# Editing a helical minibinder against a flavin reductase-like protein

The target is a flavin reductase-like domain-containing protein from Alphaproteobacteria, and the sequence used here may be one domain of it.

Target sequence: MYYATEKNDHGLSYNPIKACVVPRPIGWITSVSPDGLINAAPYSFFNMLSYSPPYVLFSGGGHVEDQKEKDSVANVRATGEFVYNMATWDQRDQMNNTGLIVDRAVEELAETGLEALPSKLVSPPRIKGAPVHLECKLHEIVNLPGKDATSTHQAVFGLVVGVHIADDAITAEGIFDVARYKPLSRLGYKDYAWTDESVIFQMEKRTPEEMSDKAPKSSE

The binder has 64 residues and begins as: SVEKELRRAQERLGLSQLILIGLKERLAEEGSKKKAAETRDNIAEVKRAIKRRKAEIAALKAMQ

Predicted complex (target, then binder):
Amino acid sequence: MYYATEKNDHGLSYNPIKACVVPRPIGWITSVSPDGLINAAPYSFFNMLSYSPPYVLFSGGGHVEDQKEKDSVANVRATGEFVYNMATWDQRDQMNNTGLIVDRAVEELAETGLEALPSKLVSPPRIKGAPVHLECKLHEIVNLPGKDATSTHQAVFGLVVGVHIADDAITAEGIFDVARYKPLSRLGYKDYAWTDESVIFQMEKRTPEEMSDKAPKSSE
Amino acid sequence: SVEKELRRAQERLGLSQLILIGLKERLAEEGSKKKAAETRDNIAEVKRAIKRRKAEIAALKAMQ
């Protein structure tokens, strides 16, 4: 089937577009207001964009009924800082319930089932139990115009200034084994997936010389 | 209770003061005129928030 997005006349029961861009990493973002109030929210529009130096992106806002996304972007605009927390299978319920963490004092986080840890370079806290935290400073916010206020989004670009990795995720060979934590991804509709070793495979990129001999070579 | 509200206000003030330090550092390193103006506007907002929190704390202390 085919449809143009201007009319959005796909004829399906639900809009399929989010299911076409999968799996999406989940940006579980903590931010703080100018008044010192904490938000925590998951963003399914999240990814790494570059690595030297590392940049990440999350996109939020838009829906009036989803005020937490709008509040987090507003916090980052005003303070220039946020923290990414890796969402995992073990914390899936905490991550899914973070819509209840809007304008919270730091000591109130425990009432939501979350425990806060201090960050080193930025003010927003880290979520205890996440195997990775990225402390980020705002680089740029880009408006993504929508048909109305509820569909308008803002892309928040962050420079990663601090990295936390759980020590028990680092193997004796010095490799980060993130699969042991079963990181979560968003699919379309209400679907999520996790990554573990059962779905991981390796691919080797051939060099230009290997490509130029007119036949693919088996890797060892 | 007034005691619980005072503790919350003191912690919010502390976080706002840390944010101000970070924004001042960002301003000192900012090379773009547009981004520097935005950072100055954010500094002004945080300073207003700090002023509000100090007044709230003083009012709560007077209630004890």
């Amino acid at each position: 089937m085919y449809y143009a997005t201007e009319k959005n006349d796909h004829g399906l029961s639900y809009n399929p577009i989010k299911a076409c861009v999968v799996p999406r990493p989940i940006g579980w973002i903590t931010s703080v207001s100018p008044d010192g109030l904490i938000n925590a929210a998951p963003y399914s529009f999240f990814n790494m964009l570059s690595y030297s130096p590392p940049y990440v992106l999350f996109s939020g806002g838009g829906h009036v009924e989803d005020q937490k996304e709008k509040d987090s972007v507003a916090n980052v605009r005003a303070t220039g800082e946020f923290v990414y927390n890796m969402a995992t299978w073990d914390q899936r319920d905490q991550m899914n319930n973070t819509g209840l963490i809007v304008d919270r004092a730091v000591e109130e986080l425990a009432e939501t089932g979350l425990e806060a840890l201090p960050s080193k370079l930025v003010s927003p806290p880290r979520i205890k139990g996440a195997p990775v935290h990225l402390e980020c400073k705002l680089h740029e916010i880009v408006n993504l115009p929508g048909k109305d206020a509820t569909s308008t989004h803002q892309a928040v670009f962050g420079l990663v200034v601090g990295v936390h990795i759980a020590d028990d995720a680092i193997t004796a060979e010095g490799i980060f084994d993130v699969a042991r934590y079963k990181p979560l991804s968003r699919l379309g509709y209400k679907d999520y997936a996790w990554t573990d070793e059962s779905v991981i495979f390796q691919m080797e990129k051939r060099t230009p010389e290997e490509m130029s001999d007119k036949a693919p070579k088996s890797s060892e | 209770s007034v005691e619980k509200e005072l503790r919350r206000a003191q912690e919010r003030l502390g976080l706002s003061q840390l944010i101000l330090i970070g924004l001042k550092e960002r301003l000192a390193e900012e090379g773009s005129k547009k981004k520097a103006a935005e950072t100055r506007d954010n500094i002004a907002e945080v300073k207003r928030a700090i002023k509000r929190r100090k007044a709230e704390i003083a009012a709560l202390k007077a209630m004890q």

The site on the target is built from several segments. V32 to I38 form two strands joined by a short loop. Nearby lie a helix end and the following residues, R77 to E81, a loop from K120 to P125, and a strand from K137 to E140.

All structures and binding effects described here are computed, and none has been measured. Each variant is made from the best design so far, called the template, and compared with it. Edits always refer to the binder.

## 1. I19V+R53T

I19V+R53T scores below the starting template. The edits shorten a hydrophobic side chain in helix 1 and remove a positive charge from helix 2. Neither design can be placed reliably on the target, so contacts cannot explain the difference.

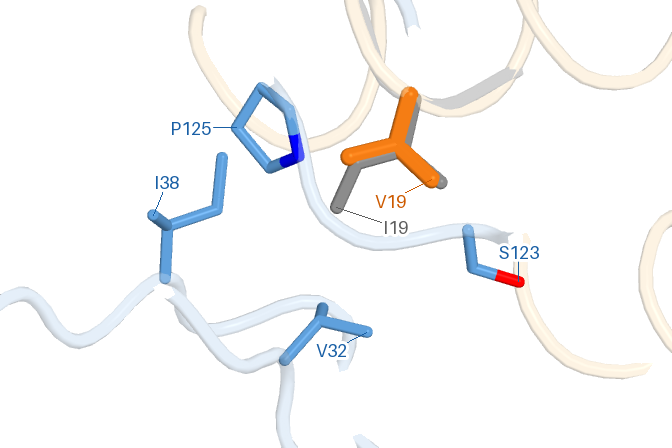
I19V near target V32, I38, S123 and P125, with the old binder overlaid on the new pose, the old side chain gray, the new one orange and target residues blue. Here and below, any dashes link polar atoms that lie close in one sampled model; a bond that most other predictions lack is treated as absent in the text.

## 2. E11D+I21E

E11D+I21E is predicted to stabilize the complex greatly and becomes the template. The binder now has a defined placement, yet neither new helix 1 residue makes a lasting contact with the target. The effect may be indirect: exchanging isoleucine for glutamate could help determine which face of the helix turns toward solvent. Because the edits arrive together, neither can take the credit.

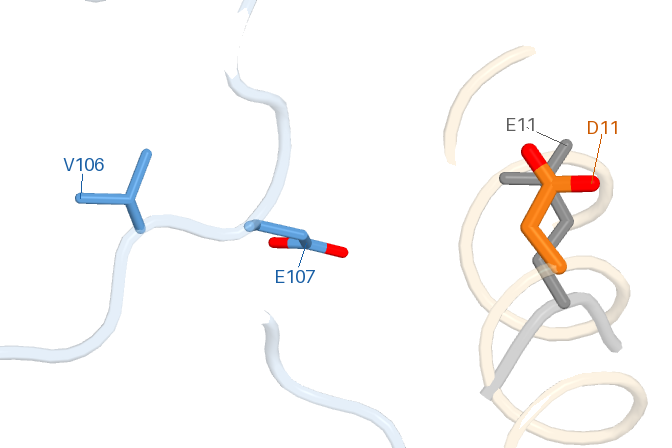
E11D with target V106 and E107.

## 3. G22R

G22R is computed to be favorable and is carried forward. The glycine in helix 1 only grazes target E81, whereas arginine lies against it and donates a hydrogen bond to the backbone of target L121. Binder L18 also comes to rest on target S123. A long, positive side chain plausibly suits a spot where an acid sits near an available backbone carbonyl, although no salt bridge is modelled.

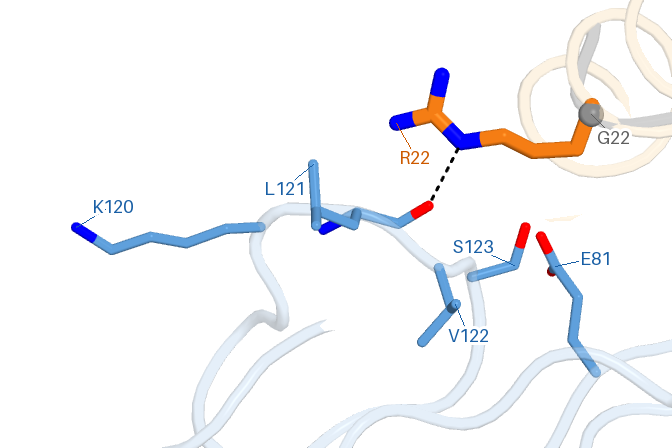
G22R with target E81 and the loop from K120 to S123.

## 4. L23M

L23M is predicted to be severely damaging, so leucine stays. Both side chains reach from helix 1 to target T79, but their neighbors rearrange. Binder R26 moves its hydrogen bond from the backbone of target L138 to that of T79, binder I19 meets target S123, and binder R22 bonds to the backbone of target K120. The longer, more flexible methionine may shift the helix, with the new contacts failing to replace the link to L138.

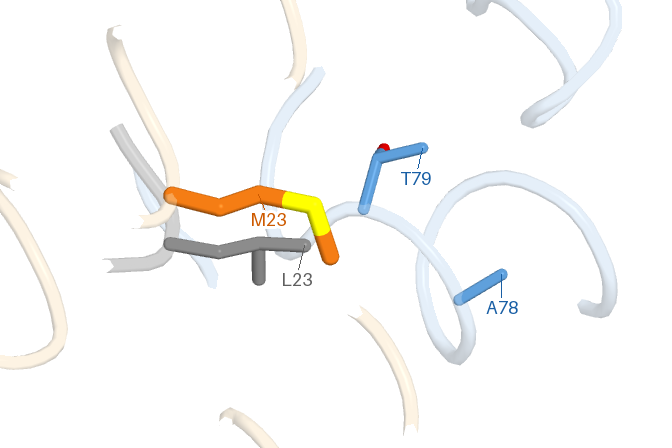
L23M with target A78 and T79.

## 5. I19K+R22K

I19K+R22K scores far below the template and is dropped. The variant no longer docks in any dependable way. In the template, I19 rests on target V32 and T79, and its backbone bonds to target S123. Lysine there would probably bury a charge against a largely nonpolar surface, while lysine at 22 may not reproduce arginine's contacts with target E81 and L121. Either edit could be responsible.

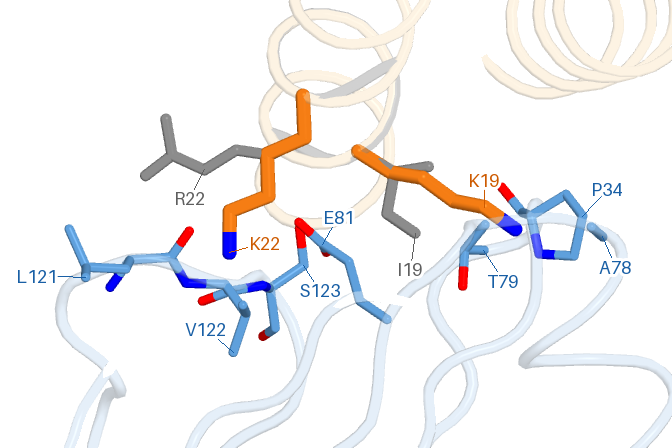
I19K+R22K overlaid on the template's pose, near target P34, T79, E81 and L121.

## 6. R22T

R22T is predicted to destabilize the complex markedly, and the template stands. Threonine touches and hydrogen-bonds to target E81 but gives up the bond to target L121. Losses spread further: binder L15 leaves target I38, and binder N42 and R53 lose their bonds to the backbones of target A78 and D35.

New salt bridges, from binder E25 and R53 to target K137 and D35, do not compensate, nor does binder R8 touching target A105. Threonine branches at its beta carbon and is a poor helix former, so it may alter how the whole binder sits.

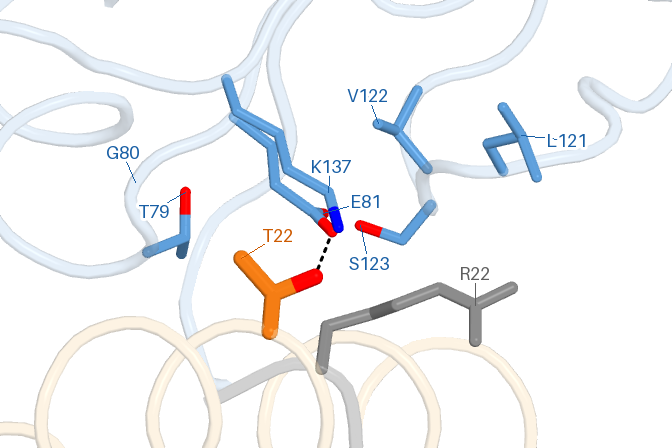
R22T with target T79, E81, L121 and K137.

## 7. L15Y

L15Y is predicted to be advantageous and joins the template. Leucine at this helix 1 position covers target V32, G36 and I38. Tyrosine keeps those contacts and extends to target P125. Aromatic rings often stack well on proline, and the larger side chain probably fills this nonpolar patch more completely.

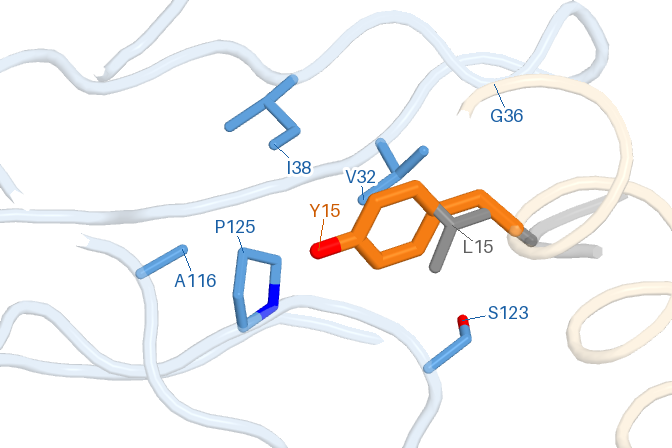
L15Y with target V32, G36, I38 and P125.

## 8. I19V+R53T

I19V+R53T, now made on the current template, is predicted to be tolerated, with no clear change, and is not adopted. Valine preserves isoleucine's contacts with target V32 and T79. Threonine loses arginine's hydrogen bond to the backbone of target D35.

Elsewhere, binder Y15 reaches target V106, and binder R7 pairs with target E107, which also comes close to the like charge of binder D11. These changes may cancel. The same pair scores below its template in variant 1, so its effect depends on the background.

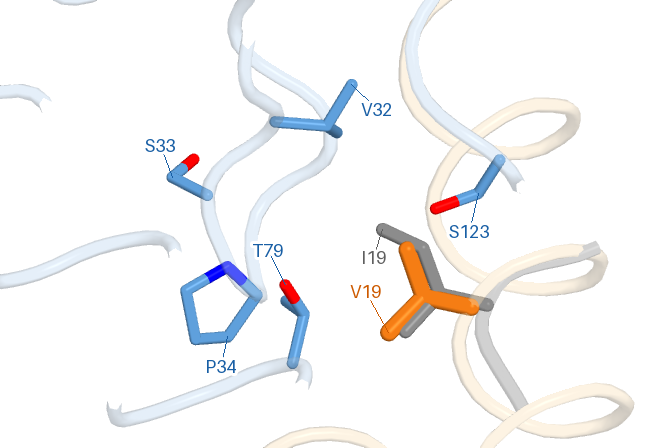
I19V with target V32, P34, T79 and S123.

## 9. N42E+R53E

N42E+R53E is computed to be highly unfavorable and is discarded. No reliable placement remains. In the template, these helix 2 residues both engage the target backbone: N42 bonds to target R77 and A78 while resting on A78, and R53 bonds to target D35. Glutamate cannot donate hydrogen bonds to carbonyls, and at 53 it may also repel D35. Their separate costs are unknown.

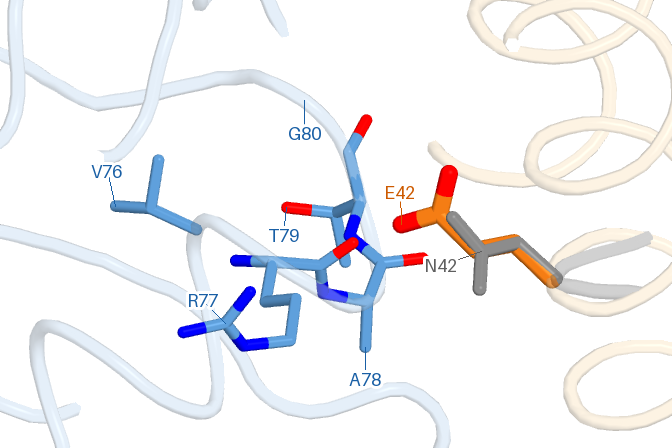
N42E overlaid on the template's pose, near target R77, A78 and T79.

## 10. R22G

R22G scores about level with the template, which keeps its arginine. Glycine loses the hold on target L121 and scarcely reaches target E81. Binder K35 also loses its bond to the backbone of target H139, while binder E25 gains a salt bridge to target K137.

Given variant 3, a loss would be expected. That bridge, or the tyrosine now at 15, may make the arginine dispensable, but the contacts do not settle the question.

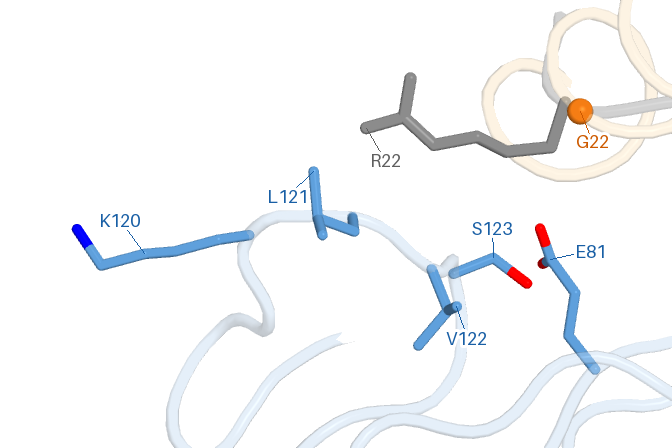
R22G with target E81, L121 and S123.

## 11. R12Y+I19M

R12Y+I19M is predicted to destabilize the complex strongly and is not kept. Both helix 1 positions retain their partners and add others: tyrosine reaches target A105 as well as G36 and L37, and methionine reaches target S33 and P34 as well as V32 and T79. Binder Y15 gains target V106, and binder R22 slips from target E81 to V122. The changed shapes may nudge the helix out of position, although neither edit is isolated. Touching more of the target need not mean fitting it better.

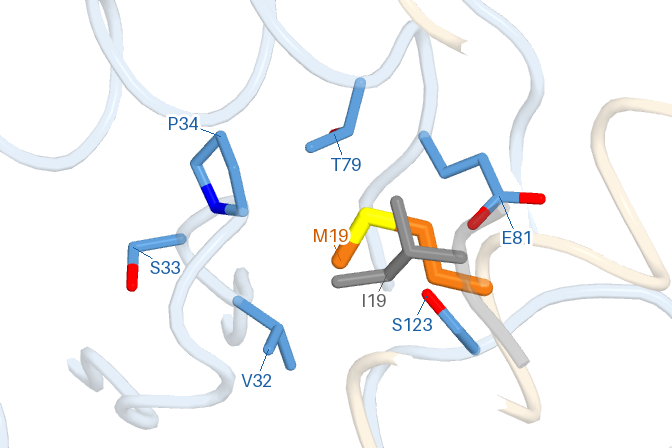
I19M with target V32, S33, P34 and T79.

## 12. R22E

R22E is predicted to be very damaging, and arginine remains. Glutamate still lies against target E81, now placing two negative charges together, and the bond to target L121 disappears. Binder L18 and K35 lose their contacts with target S123 and the H139 backbone. Since glycine is tolerated here, repulsion is a likelier cause than the absence of arginine.

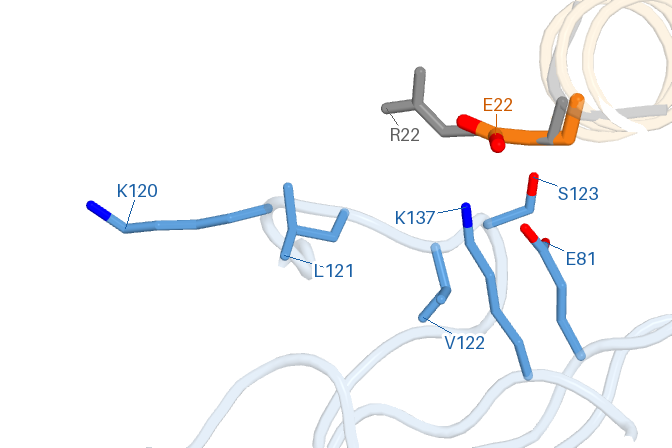
R22E with target E81, L121 and K137.

## 13. Y15F+L18V

Y15F+L18V scores below the template and is set aside. Phenylalanine still covers target V32, G36 and I38 but, lacking the hydroxyl, no longer reaches P125. Valine only brushes target S123, where leucine sits closely. Both edits reduce helix 1's contact with the same target loop, which may explain the decline without showing which matters more.

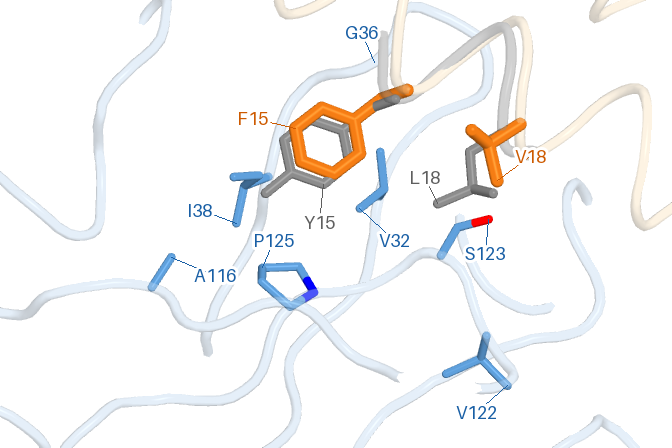
Y15F+L18V with target V32, I38, S123 and P125.

## 14. K35Y

K35Y is computed to be unfavorable, so lysine is retained. From helix 2, its amino group bonds to the backbone of target H139 and forms a salt bridge with target E140. Tyrosine makes only glancing contact with either. This edge of the site appears to prefer a flexible positive group to a neutral ring.

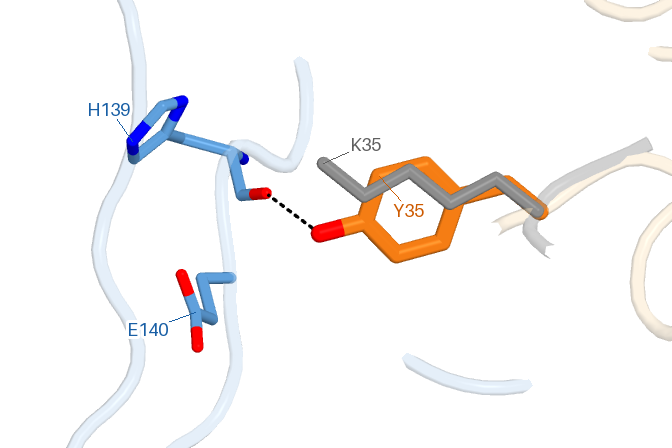
K35Y with target H139 and E140.

## 15. R12E

R12E is predicted to destabilize the complex and is not carried forward. Glutamate keeps arginine's contacts with target G36 and L37 and even adds a salt bridge to target R104, so the contacts do not explain the result. One possibility is that nearby target acids, including D35 and E108, make a negative charge costly overall.

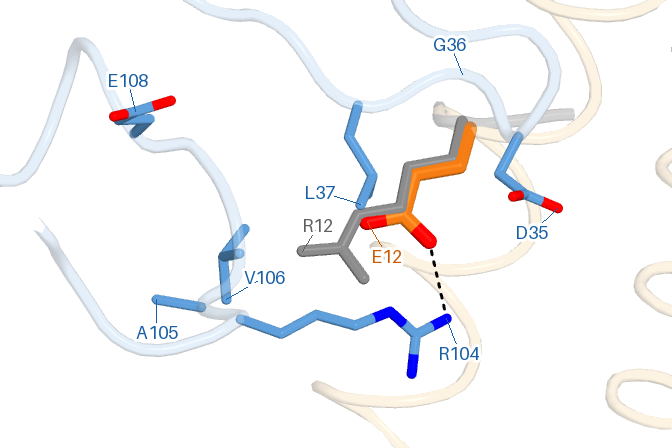
R12E with target D35, G36, L37, R104 and E108.

## 16. A49K

A49K is predicted to be damaging, leaving the template unchanged. Alanine in helix 2 sits against target D35, and lysine extends to target P34 as well. Binder E45 then loses P34, and the contacts around D35 are reshuffled. Binder R12 gains a salt bridge and a backbone bond, R53 trades its backbone bond for a salt bridge, and R52 loses its bridge. A small residue probably lets this target loop nestle against the helix.

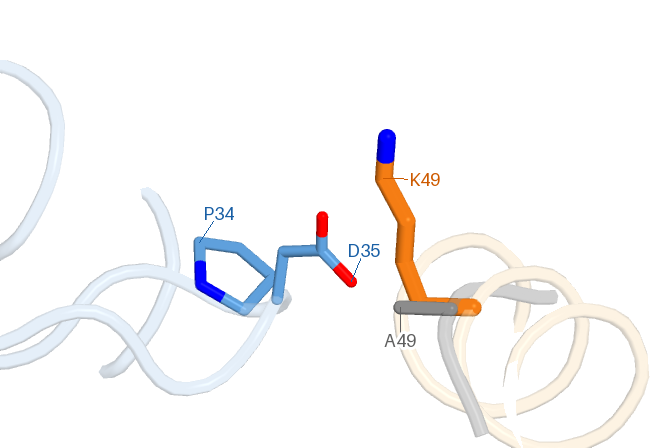
A49K with target P34 and D35.

## 17. I19L

I19L scores below the template and is not adopted. Moving the side chain's branch point preserves contact with target T79 but exchanges target V32 for S123. Binder L23 loses T79, and binder N42 loses its bond to target R77. Binder R26 leaves the backbone of target L138 for that of T79 and pairs with target E81, while binder R22 gains target V122. The R26 switch echoes variant 4, suggesting that modest changes of shape near T79 disturb the surrounding hydrogen bonds.

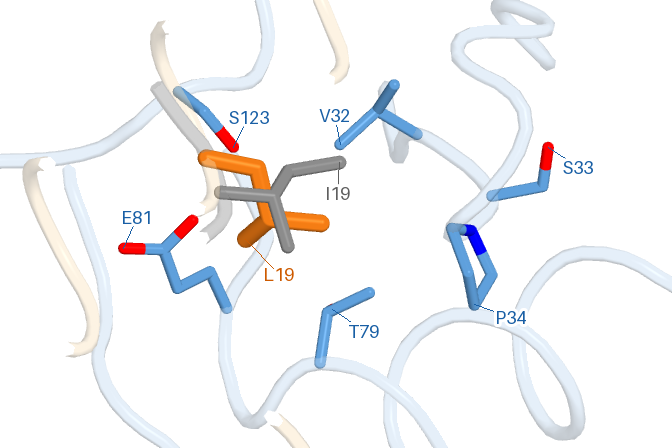
I19L with target V32, T79 and S123.

## The resulting design

The best design carries E11D+L15Y+I21E+G22R. It scores far above the starting design and has a confidently predicted interface.

Final sequence: SVEKELRRAQDRLGYSQLILERLKERLAEEGSKKKAAETRDNIAEVKRAIKRRKAEIAALKAMQ

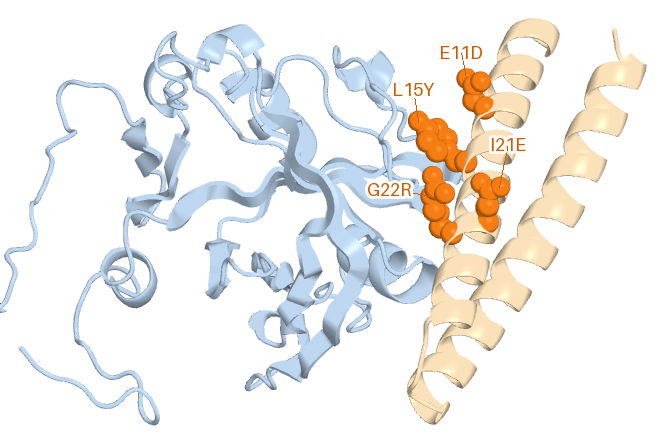
The whole final complex, with the target pale blue, the binder pale orange and side chains that differ from the start as orange spheres.

## What this target wants from a binder

The predictions favor a closely fitted nonpolar face on helix 1. Tyrosine at 15 spans target V32, G36, I38 and P125, and leucines at 18 and 23 meet target S123 and T79. Position 19 appears to want a beta-branched residue, isoleucine or possibly valine, against target V32 and T79. Binder D11 and E21 are favored as a pair despite making no steady contact.

Around this core, the predictions favor hydrogen-bond donors facing the target backbone: binder R26 to L138, K35 to H139, and N42 to R77 and A78. Binder S16 also bonds to target P34 and G36, though it is never varied. Binder R8, K35 and R52 pair with target E108, E140 and D35, with only K35 tested directly. A small A49 leaves room for the target loop, whose P34 rests on binder E45 and V46. Arginine suits 12, 22 and 53, although the last two can be dispensable.

The predictions disfavor glutamate at 12 or 22, threonine at 22, tyrosine at 35, lysine at 49, and glutamates at 42 and 53 together. Lysine and methionine at 19 are suspect, but appear only in paired edits. Even the conservative I19L and L23M are computed to be unfavorable, so preserving the core's shape and the backbone hydrogen bonds seems to matter more than adding contacts.